The binder covers a long stretch of H-NS, a DNA-binding protein from Rhodovulum adriaticum. Part of that surface is helical, with nonpolar side chains lying among charged ones, and part is made of loops rich in arginine and lysine. Every effect described here comes from scoring the interface of a computed structure, so neither structures nor outcomes are measured.

The target sequence: MPELENMSLSELKALRKDVDAAIASFEERKKAEARAALEEKAREMGFSLDEIVKAKGRRAKVPAKYRNPAEPSQTWSGRGRRPKWLEEALNAGKSLEDFLIG

The starting binder: DDDDDDDEMARRLFEFFKEFYEIFDKFFDKDSYEYLKARRLFREFRRAYRAYQDNGISEDDFLDAFIELISEFLSAIQ

Predicted complex (target, then binder):
């Protein structure tokens, strides 16, 4: 470790700047390593990160259209198969309008 | 039959998302922005997967969650 007590203020400020730059470089290398590992894992599992990104562009997020008032975390966009909570309610005689949001 | 295929795809997406989280756990310190974001995103996706398994959300809603949350993972390392 350098003798910090023997350094001028100017030299200490330069050292601090070099350390800050080294820290930033380290963080960027870690991100690059993580990105490479993610790409390799995706390939191993048969997924393409590029195709996932493209799917987001093609697939607009659809807000929930229906909600279970008894359990508000249970929602449905109106697309696809109806959730079980909704099918059970409809079978019990409730109407779909009872669950409309807004 | 079709439900079994959908459940297998959902399981594969959850495993994939979990592998992403594990990579962040390996490469970033536990107090880093990247790790803390990854931990939050994995909790959110795990909740979505459990809701899907309990028929609390549809397959389409589960796929929307996957695409949204995995995209946030990718943005953390850009």
């Amino acid at each position: 470790m350098p003798e910090l007590e023997n350094m001028s203020l100017s030299e200490l400020k330069a050292l601090r700047k070099d350390v800050d730059a080294a820290i930033a470089s380290f963080e960027e290398r870690k991100k690059a390593e993580a990105r490479a590992a993610l790409e390799e894992k995706a390939r191993e599992m048969g997924f393409s990160l590029d195709e996932i990104v493209k799917a987001k562009g093609r697939r607009a997020k659809v807000p929930a259209k229906y909600r279970n008032p008894a359990e508000p975390s249970q929602t449905w966009s109106g697309r696809g198969r109806r959730p079980k909570w909704l099918e059970e309610a409809l079978n019990a005689g409730k109407s779909l309008e009872d669950f409309l949001i807004g | 039959d079709d439900d079994d295929d959908d459940d297998e795809m959902a399981r594969r997406l959850f495993e994939f998302f979990k592998e992403f989280y594990e990579i962040f756990d390996k490469f970033f310190d536990k107090d880093s922005y990247e790790y803390l974001k990854a931990r939050r995103l994995f909790r959110e996706f795990r909740r979505a997967y459990r809701a899907y398994q309990d028929n609390g959300i549809s397959e389409d809603d589960f796929l929307d969650a996957f695409i949204e949350l995995i995209s946030e993972f990718l943005s953390a390392i850009q």

Each step edits the parent, the best binder so far, and is compared with it.

Do isoleucine 67 to tryptophan and isoleucine 77 to asparagine improve binding, or are they a liability? Binder Ile67 rests on target Ala55 and Lys56; Ile77 touches target Ala34 and Arg35, hydrogen-bonding to the latter through its backbone.

Prediction: A severe liability, so the parent stays. The complex cannot be modelled with confidence. Tryptophan may be too bulky here, though the edits cannot be judged separately.

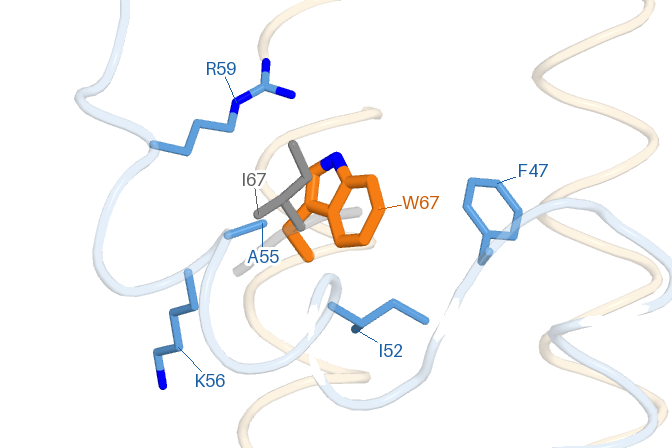
Isoleucine 67 to tryptophan near target Ala55 and Lys56, with the old side chain gray, the new one orange and target residues blue. The close-ups each come from a single predicted structure, whose polar contacts are dashed; a bond that most other predictions lack is treated as absent in the text.

With glutamate 19 to lysine and glutamate 34 to methionine, would you call the binder stronger or weaker? Its Glu19 forms a salt bridge with target Lys41 and touches Met45, while Glu34 only grazes target Lys31.

Prediction: Weaker, and the pair is dropped. Binder Lys19 touches only target Lys41, Met34 remains peripheral, and Phe24 leaves target Leu38. Replacing an attraction with like charges is the likely cost.

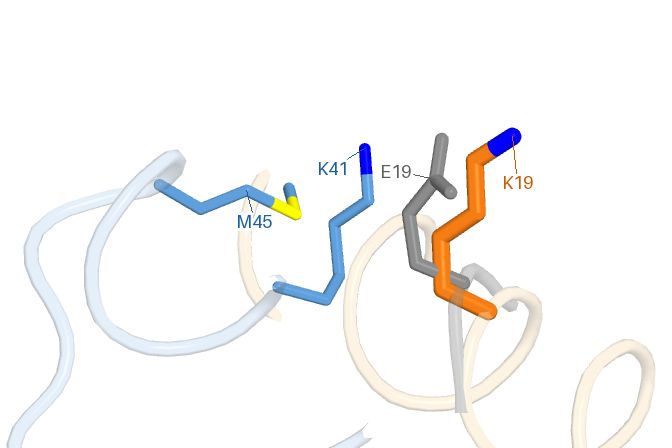
Glutamate 19 to lysine beside target Lys41 and Met45.

How do arginine 12 to proline and phenylalanine 16 to tyrosine change affinity? Binder Arg12 hydrogen-bonds to the backbone of target Met45 and lies against Phe47. Binder Phe16 sits among target Ala42, Met45, Phe47 and Ile52.

Prediction: They probably lower it, and neither is kept. No reliable pose emerges. Proline may disrupt the binder's first helix, and tyrosine may push a hydroxyl into a nonpolar patch.

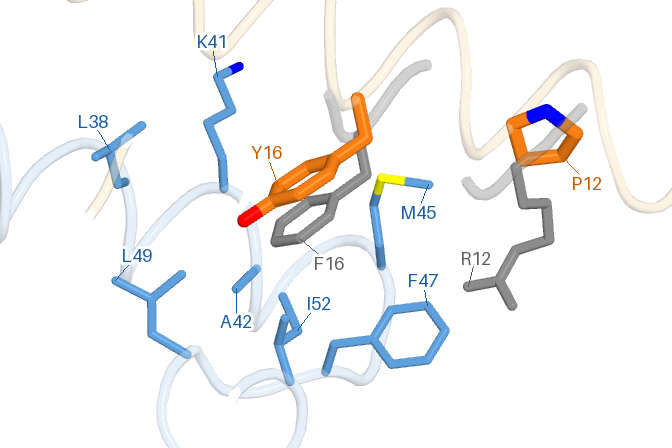
Phenylalanine 16 to tyrosine and arginine 12 to proline near target Ala42, Met45, Phe47 and Ile52.

Could glutamate 19 to lysine, with isoleucine 23 to phenylalanine, give a tighter hold? Binder Glu19 pairs with target Lys41, and Ile23 nestles against target Ala37, Leu38 and Lys41.

Prediction: No, a looser hold, so the parent stands. The binder's placement is uncertain. Charge repulsion is again a suspect, and the larger ring may crowd the target helix.

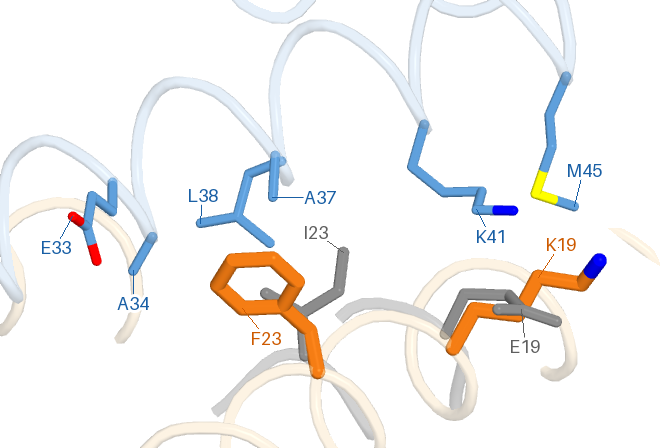
Isoleucine 23 to phenylalanine and glutamate 19 to lysine, overlaid on the parent's pose near target Ala37, Leu38 and Lys41.

Should we expect aspartate 60 to proline and serine 71 to valine to leave binding intact, or change it? Binder Asp60 holds target Arg59 through a salt bridge and a backbone hydrogen bond; Ser71 touches target Lys56.

Prediction: Change it, for the better, making this the new parent. Binder Pro60 trades the salt bridge for packing on target Arg79 and Gly80, keeping the backbone bond, while Val71 stays on target Lys56. Binder Ser58 and Asp61 also engage target Arg79. Proline may steady the start of the binder's third helix against this loop.

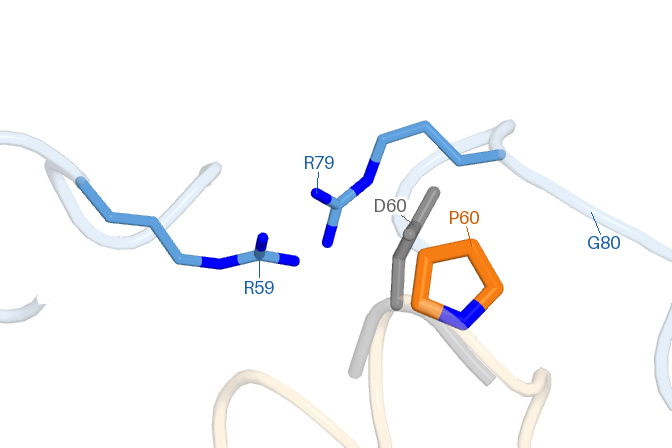
Aspartate 60 to proline beside target Arg59, Arg79 and Gly80.

Do phenylalanine 16 to leucine, glycine 56 to asparagine and isoleucine 77 to valine help binding, or hurt it? Binder Phe16 now touches target Ala42, Met45, Phe47, Leu49 and Ile52. Binder Gly56 skims target Pro83 and Trp85, and Ile77 meets target Lys31 and Arg35.

Prediction: They help, and all are carried forward. Binder Leu16 keeps target Ala42, Met45 and Phe47, and Phe20 reaches Ala42 too. Binder Asn56 packs against target Trp85 and hydrogen-bonds to its backbone, while Val77 retains target Arg35. The loop anchor or a closer helical fit could explain the gain.

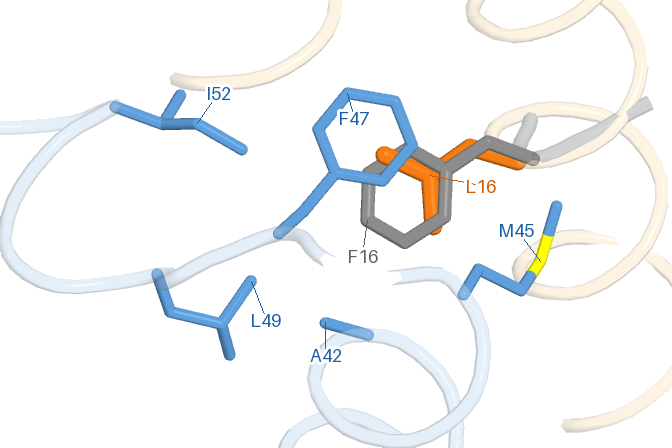
Phenylalanine 16 to leucine among target Ala42, Met45, Phe47, Leu49 and Ile52.

After aspartate 64 to glutamate and glutamine 78 to serine, is the binder stronger or weaker? Its Asp64 forms salt bridges with target Arg59 and Arg79; Gln78 brushes target Lys31 and Arg35.

Prediction: Weaker, so both are discarded. Binder Glu64 keeps target Arg59 but loses Arg79, Pro60 loses its backbone bond, and Ser78 remains marginal. The charge is unchanged, so the longer side chain probably fits less well between the arginines.

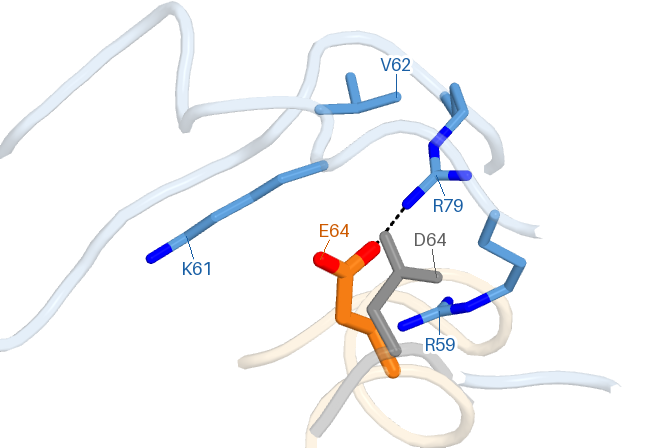
Aspartate 64 to glutamate near target Arg59 and Arg79.

What do leucine 16 to phenylalanine and proline 60 to aspartate do to affinity? Binder Leu16 touches target Ala42, Met45 and Phe47, while Pro60 meets target Arg59, Arg79 and Gly80.

Prediction: They probably lower it sharply, and the parent remains. Binder Phe16 regains target Ile52, and Asp60 bonds to target Arg59 and Ser77. However, the packing on target Arg79 and Gly80 disappears, and binder Asn56 releases target Trp85. This suggests that Leu16, Pro60 or both support the wider fit.

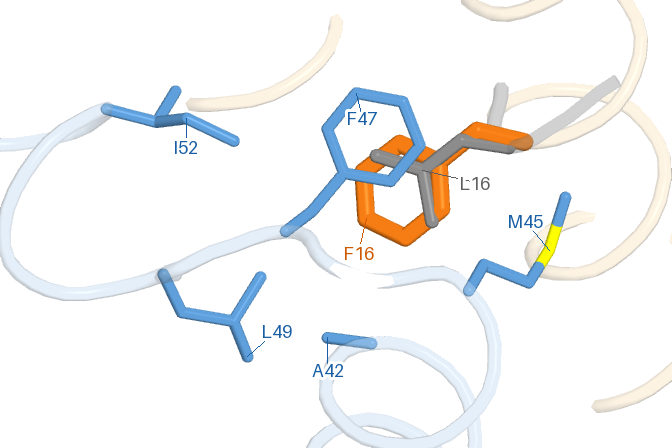
Leucine 16 to phenylalanine near target Ala42, Met45, Phe47 and Ile52.

Could glutamate 15 to aspartate and alanine 65 to glutamate tighten the hold? Binder Glu15 hardly reaches target Met45, and Ala65 has no steady partner.

Prediction: Yes, a tighter hold, and this becomes the parent. Binder Asp15 still only grazes target Met45, as Glu65 does target Lys61. Elsewhere, binder Asp64 gains target Lys61 and the Val62 backbone, and Asp3 pairs with target Arg81. Extra negative charge may suit these basic loops, but the edited residues' own contacts explain little.

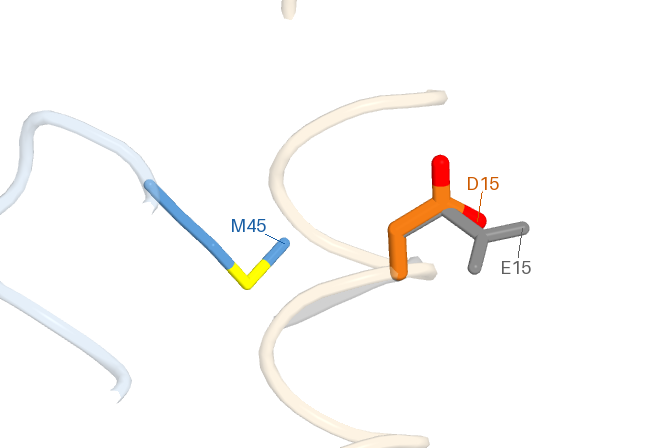
Glutamate 15 to aspartate near target Met45.

Should isoleucine 23 to valine and phenylalanine 27 to isoleucine preserve binding, or alter it? Binder Ile23 touches target Ala37, Leu38 and Lys41; Phe27 covers target Glu33, Ala34 and Ala37.

Prediction: Preserve it, and the parent is retained. Binder Val23 gives up target Lys41. Binder Ile27 gives up target Ala37 but adds a backbone hydrogen bond to Lys30, which may offset the reduced packing.

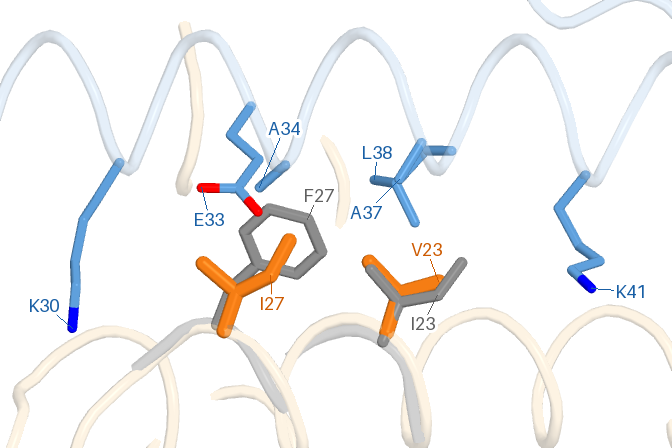
Phenylalanine 27 to isoleucine and isoleucine 23 to valine along target Lys30, Glu33, Ala34, Ala37, Leu38 and Lys41.

Are leucine 13 to lysine and phenylalanine 27 to threonine an improvement or a liability? Binder Leu13 leans on target Phe47, and Phe27 on target Glu33, Ala34 and Ala37.

Prediction: Neither; they are neutral and are not adopted. Binder Lys13 still meets target Phe47, plausibly through its hydrocarbon stem. Binder Thr27 touches target Lys30 and Glu33, with a backbone bond to Lys30, so a ring seems dispensable here.

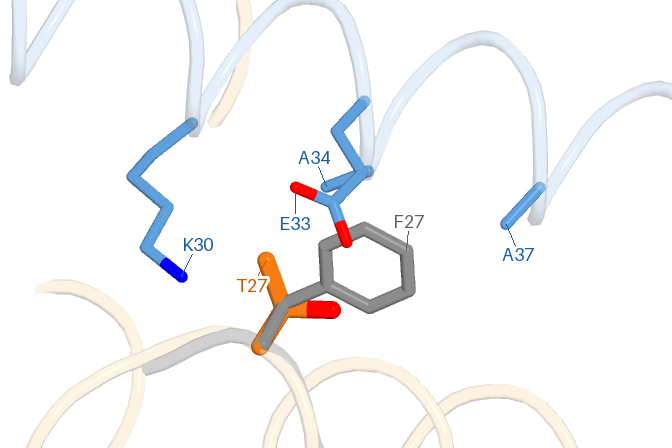
Phenylalanine 27 to threonine near target Lys30, Glu33, Ala34 and Ala37.

Would aspartate 61 to glutamate, phenylalanine 66 to tyrosine and valine 77 to isoleucine make a stronger or weaker binder? Its Asp61 hydrogen-bonds to target Ser77 and pairs with Arg79. Binder Phe66 has no stable contact, and Val77 holds target Arg35.

Prediction: Weaker, and none is kept. Binder Glu61 retains target Ser77 and touches Trp76 but loses Arg79. Binder Tyr66 skims target Ile52, Ile77 adds target Leu38, and Asn56 leaves target Trp85. The longer acid may unsettle the loop contacts.

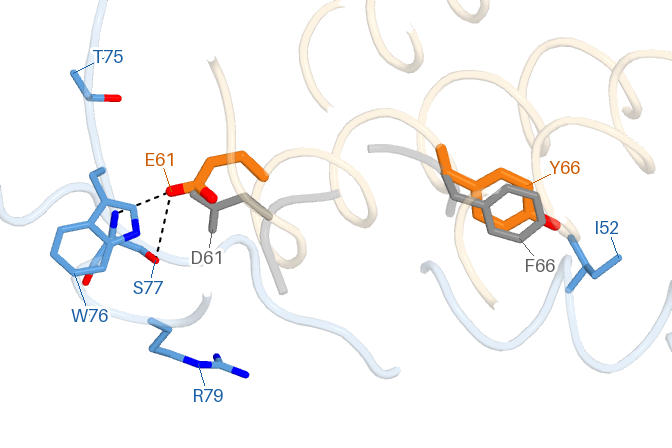
Aspartate 61 to glutamate and phenylalanine 66 to tyrosine near target Ile52, Trp76, Ser77 and Arg79.

How does affinity respond to phenylalanine 27 to tyrosine and phenylalanine 28 to arginine? Binder Phe27 spans target Glu33, Ala34 and Ala37, and Phe28 rests on target Lys30 and Ala34.

Prediction: It probably falls, so the parent stays. Binder Tyr27 loses target Ala37, Arg28 only brushes target Glu27 and Lys31, and Phe24 leaves target Leu38. Since position 27 tolerates other replacements, lost nonpolar packing at 28 is the likelier cause.

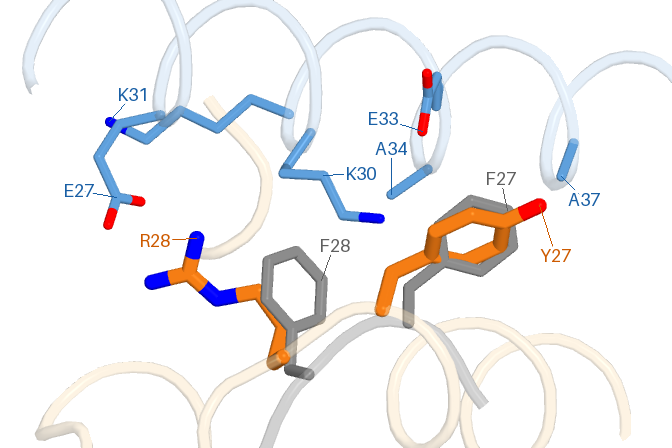
Phenylalanine 27 to tyrosine and phenylalanine 28 to arginine near target Lys30, Lys31, Glu33 and Ala34.

Might alanine 76 to valine and valine 77 to serine give a firmer grip? Binder Ala76 grazes target Lys31; Val77 packs on target Arg35 and bonds to it through the backbone.

Prediction: No, the grip stays similar, and the parent is unchanged. Binder Val76 remains marginal, and Ser77 holds target Arg35 as before. A backbone bond presumably depends little on which small side chain is present.

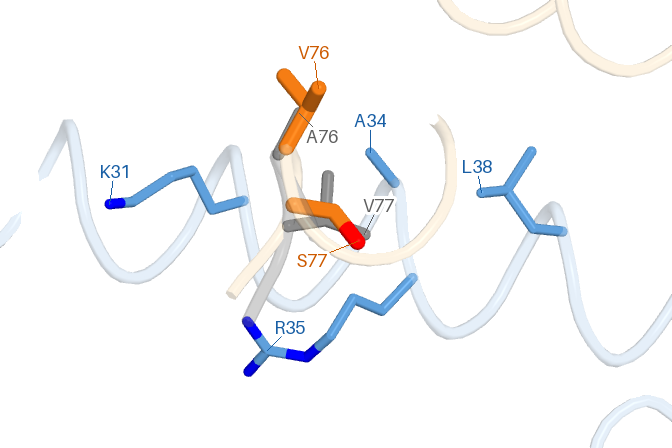
Valine 77 to serine and alanine 76 to valine near target Lys31 and Arg35.

Will proline 60 to glutamate and phenylalanine 73 to methionine leave binding intact, or change it? Binder Pro60 bonds to target Arg59 and lies on Arg79 and Gly80, while Phe73 scarcely touches target Leu38.

Prediction: Change it, for the worse, and both are dropped. Binder Glu60 gains a salt bridge with target Arg59 but loses Gly80, Met73 has no steady contact, and Glu68 leaves target Lys56 and Lys61. As with aspartate, charge at 60 seems a poor exchange for proline's shape, though neither acid is tested alone.

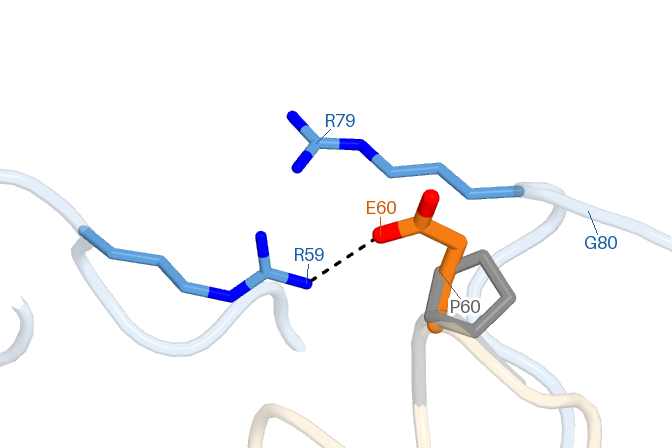
Proline 60 to glutamate beside target Arg59, Arg79 and Gly80.

Do glutamate 19 to alanine, asparagine 55 to glycine and glutamate 72 to glycine improve binding, or impair it? Binder Glu19 now packs on target Lys41 and Met45, Asn55 shares a backbone hydrogen bond with target Lys84, and Glu72 makes no lasting contact.

Prediction: They impair it, so the parent holds. Binder Ala19 loses target Met45, while Gly55 keeps its bond. Binder Gly72 still has no partner but may loosen its helix, where Glu68 and Leu74 lose packing against the target.

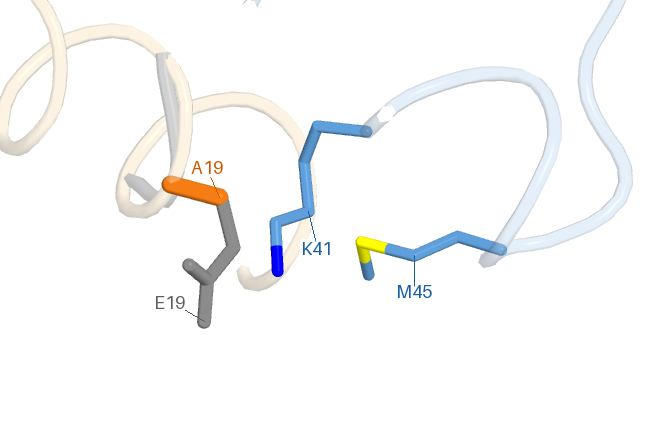
Glutamate 19 to alanine beside target Lys41 and Met45.

Given phenylalanine 27 to lysine and aspartate 64 to methionine, would you call the result stronger or weaker? Binder Phe27 covers target Glu33, Ala34 and Ala37. Binder Asp64 pairs with target Arg59 and Arg79, touches Lys61 and bonds to the Val62 backbone.

Prediction: Much weaker, and the edits are set aside. Binder Lys27 engages target Lys30 and forms a salt bridge with Glu33, but Met64 merely rests on target Arg59. Binder Asn56, Pro60 and Asp61 each lose a polar contact too. Removing the acid probably unravels this network.

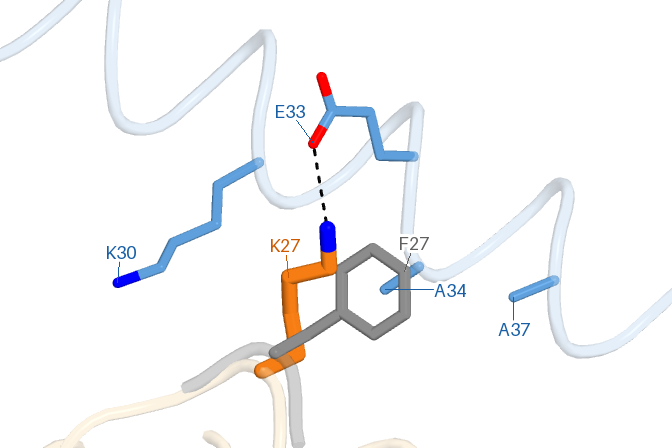
Phenylalanine 27 to lysine near target Lys30, Glu33, Ala34 and Ala37.

The best design overall comes from the ninth step, with a confidently modelled interface and far better predicted binding than the start. It carries the new residues Asp15, Leu16, Asn56, Pro60, Glu65, Val71 and Val77.

Its sequence: DDDDDDDEMARRLFDLFKEFYEIFDKFFDKDSYEYLKARRLFREFRRAYRAYQDNNISEPDFLDEFIELIVEFLSAVQ

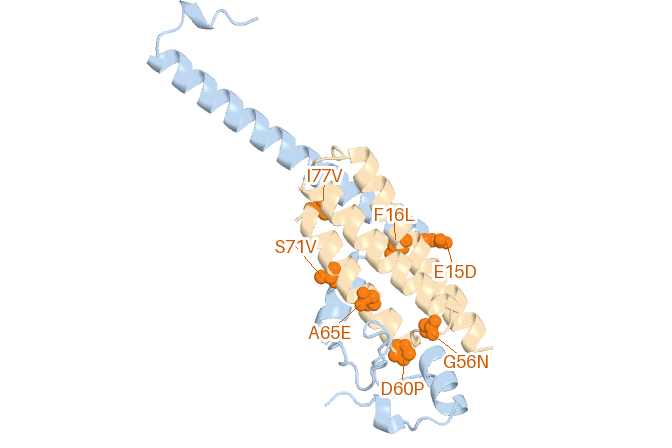
The final complex, with the target pale blue, the binder pale orange and side chains that differ from the start as orange spheres.

What, then, does this target want? Along its helices, the predictions favor a nonpolar binder face: Leu16 against target Ala42, Met45 and Phe47, Phe20 and Phe24 against target Leu38, a branched side chain at 23, and Phe28 against target Ala34. They also favor keeping binder Glu19 beside target Lys41. Binder positions 13, 27 and 77 appear more forgiving.

At the target's loops, the predictions favor short acids at binder positions 61 and 64 facing the arginines, proline at 60, and Asn56 against target Trp85. Because the edits come in groups, these individual preferences remain inferences. The changes to avoid, on these predictions, are lengthening or removing those acids, replacing Pro60 with an acid, placing positive charge at 19 or 28, adding bulky rings at 23 or 67, and putting proline or glycine in the middle of a helix.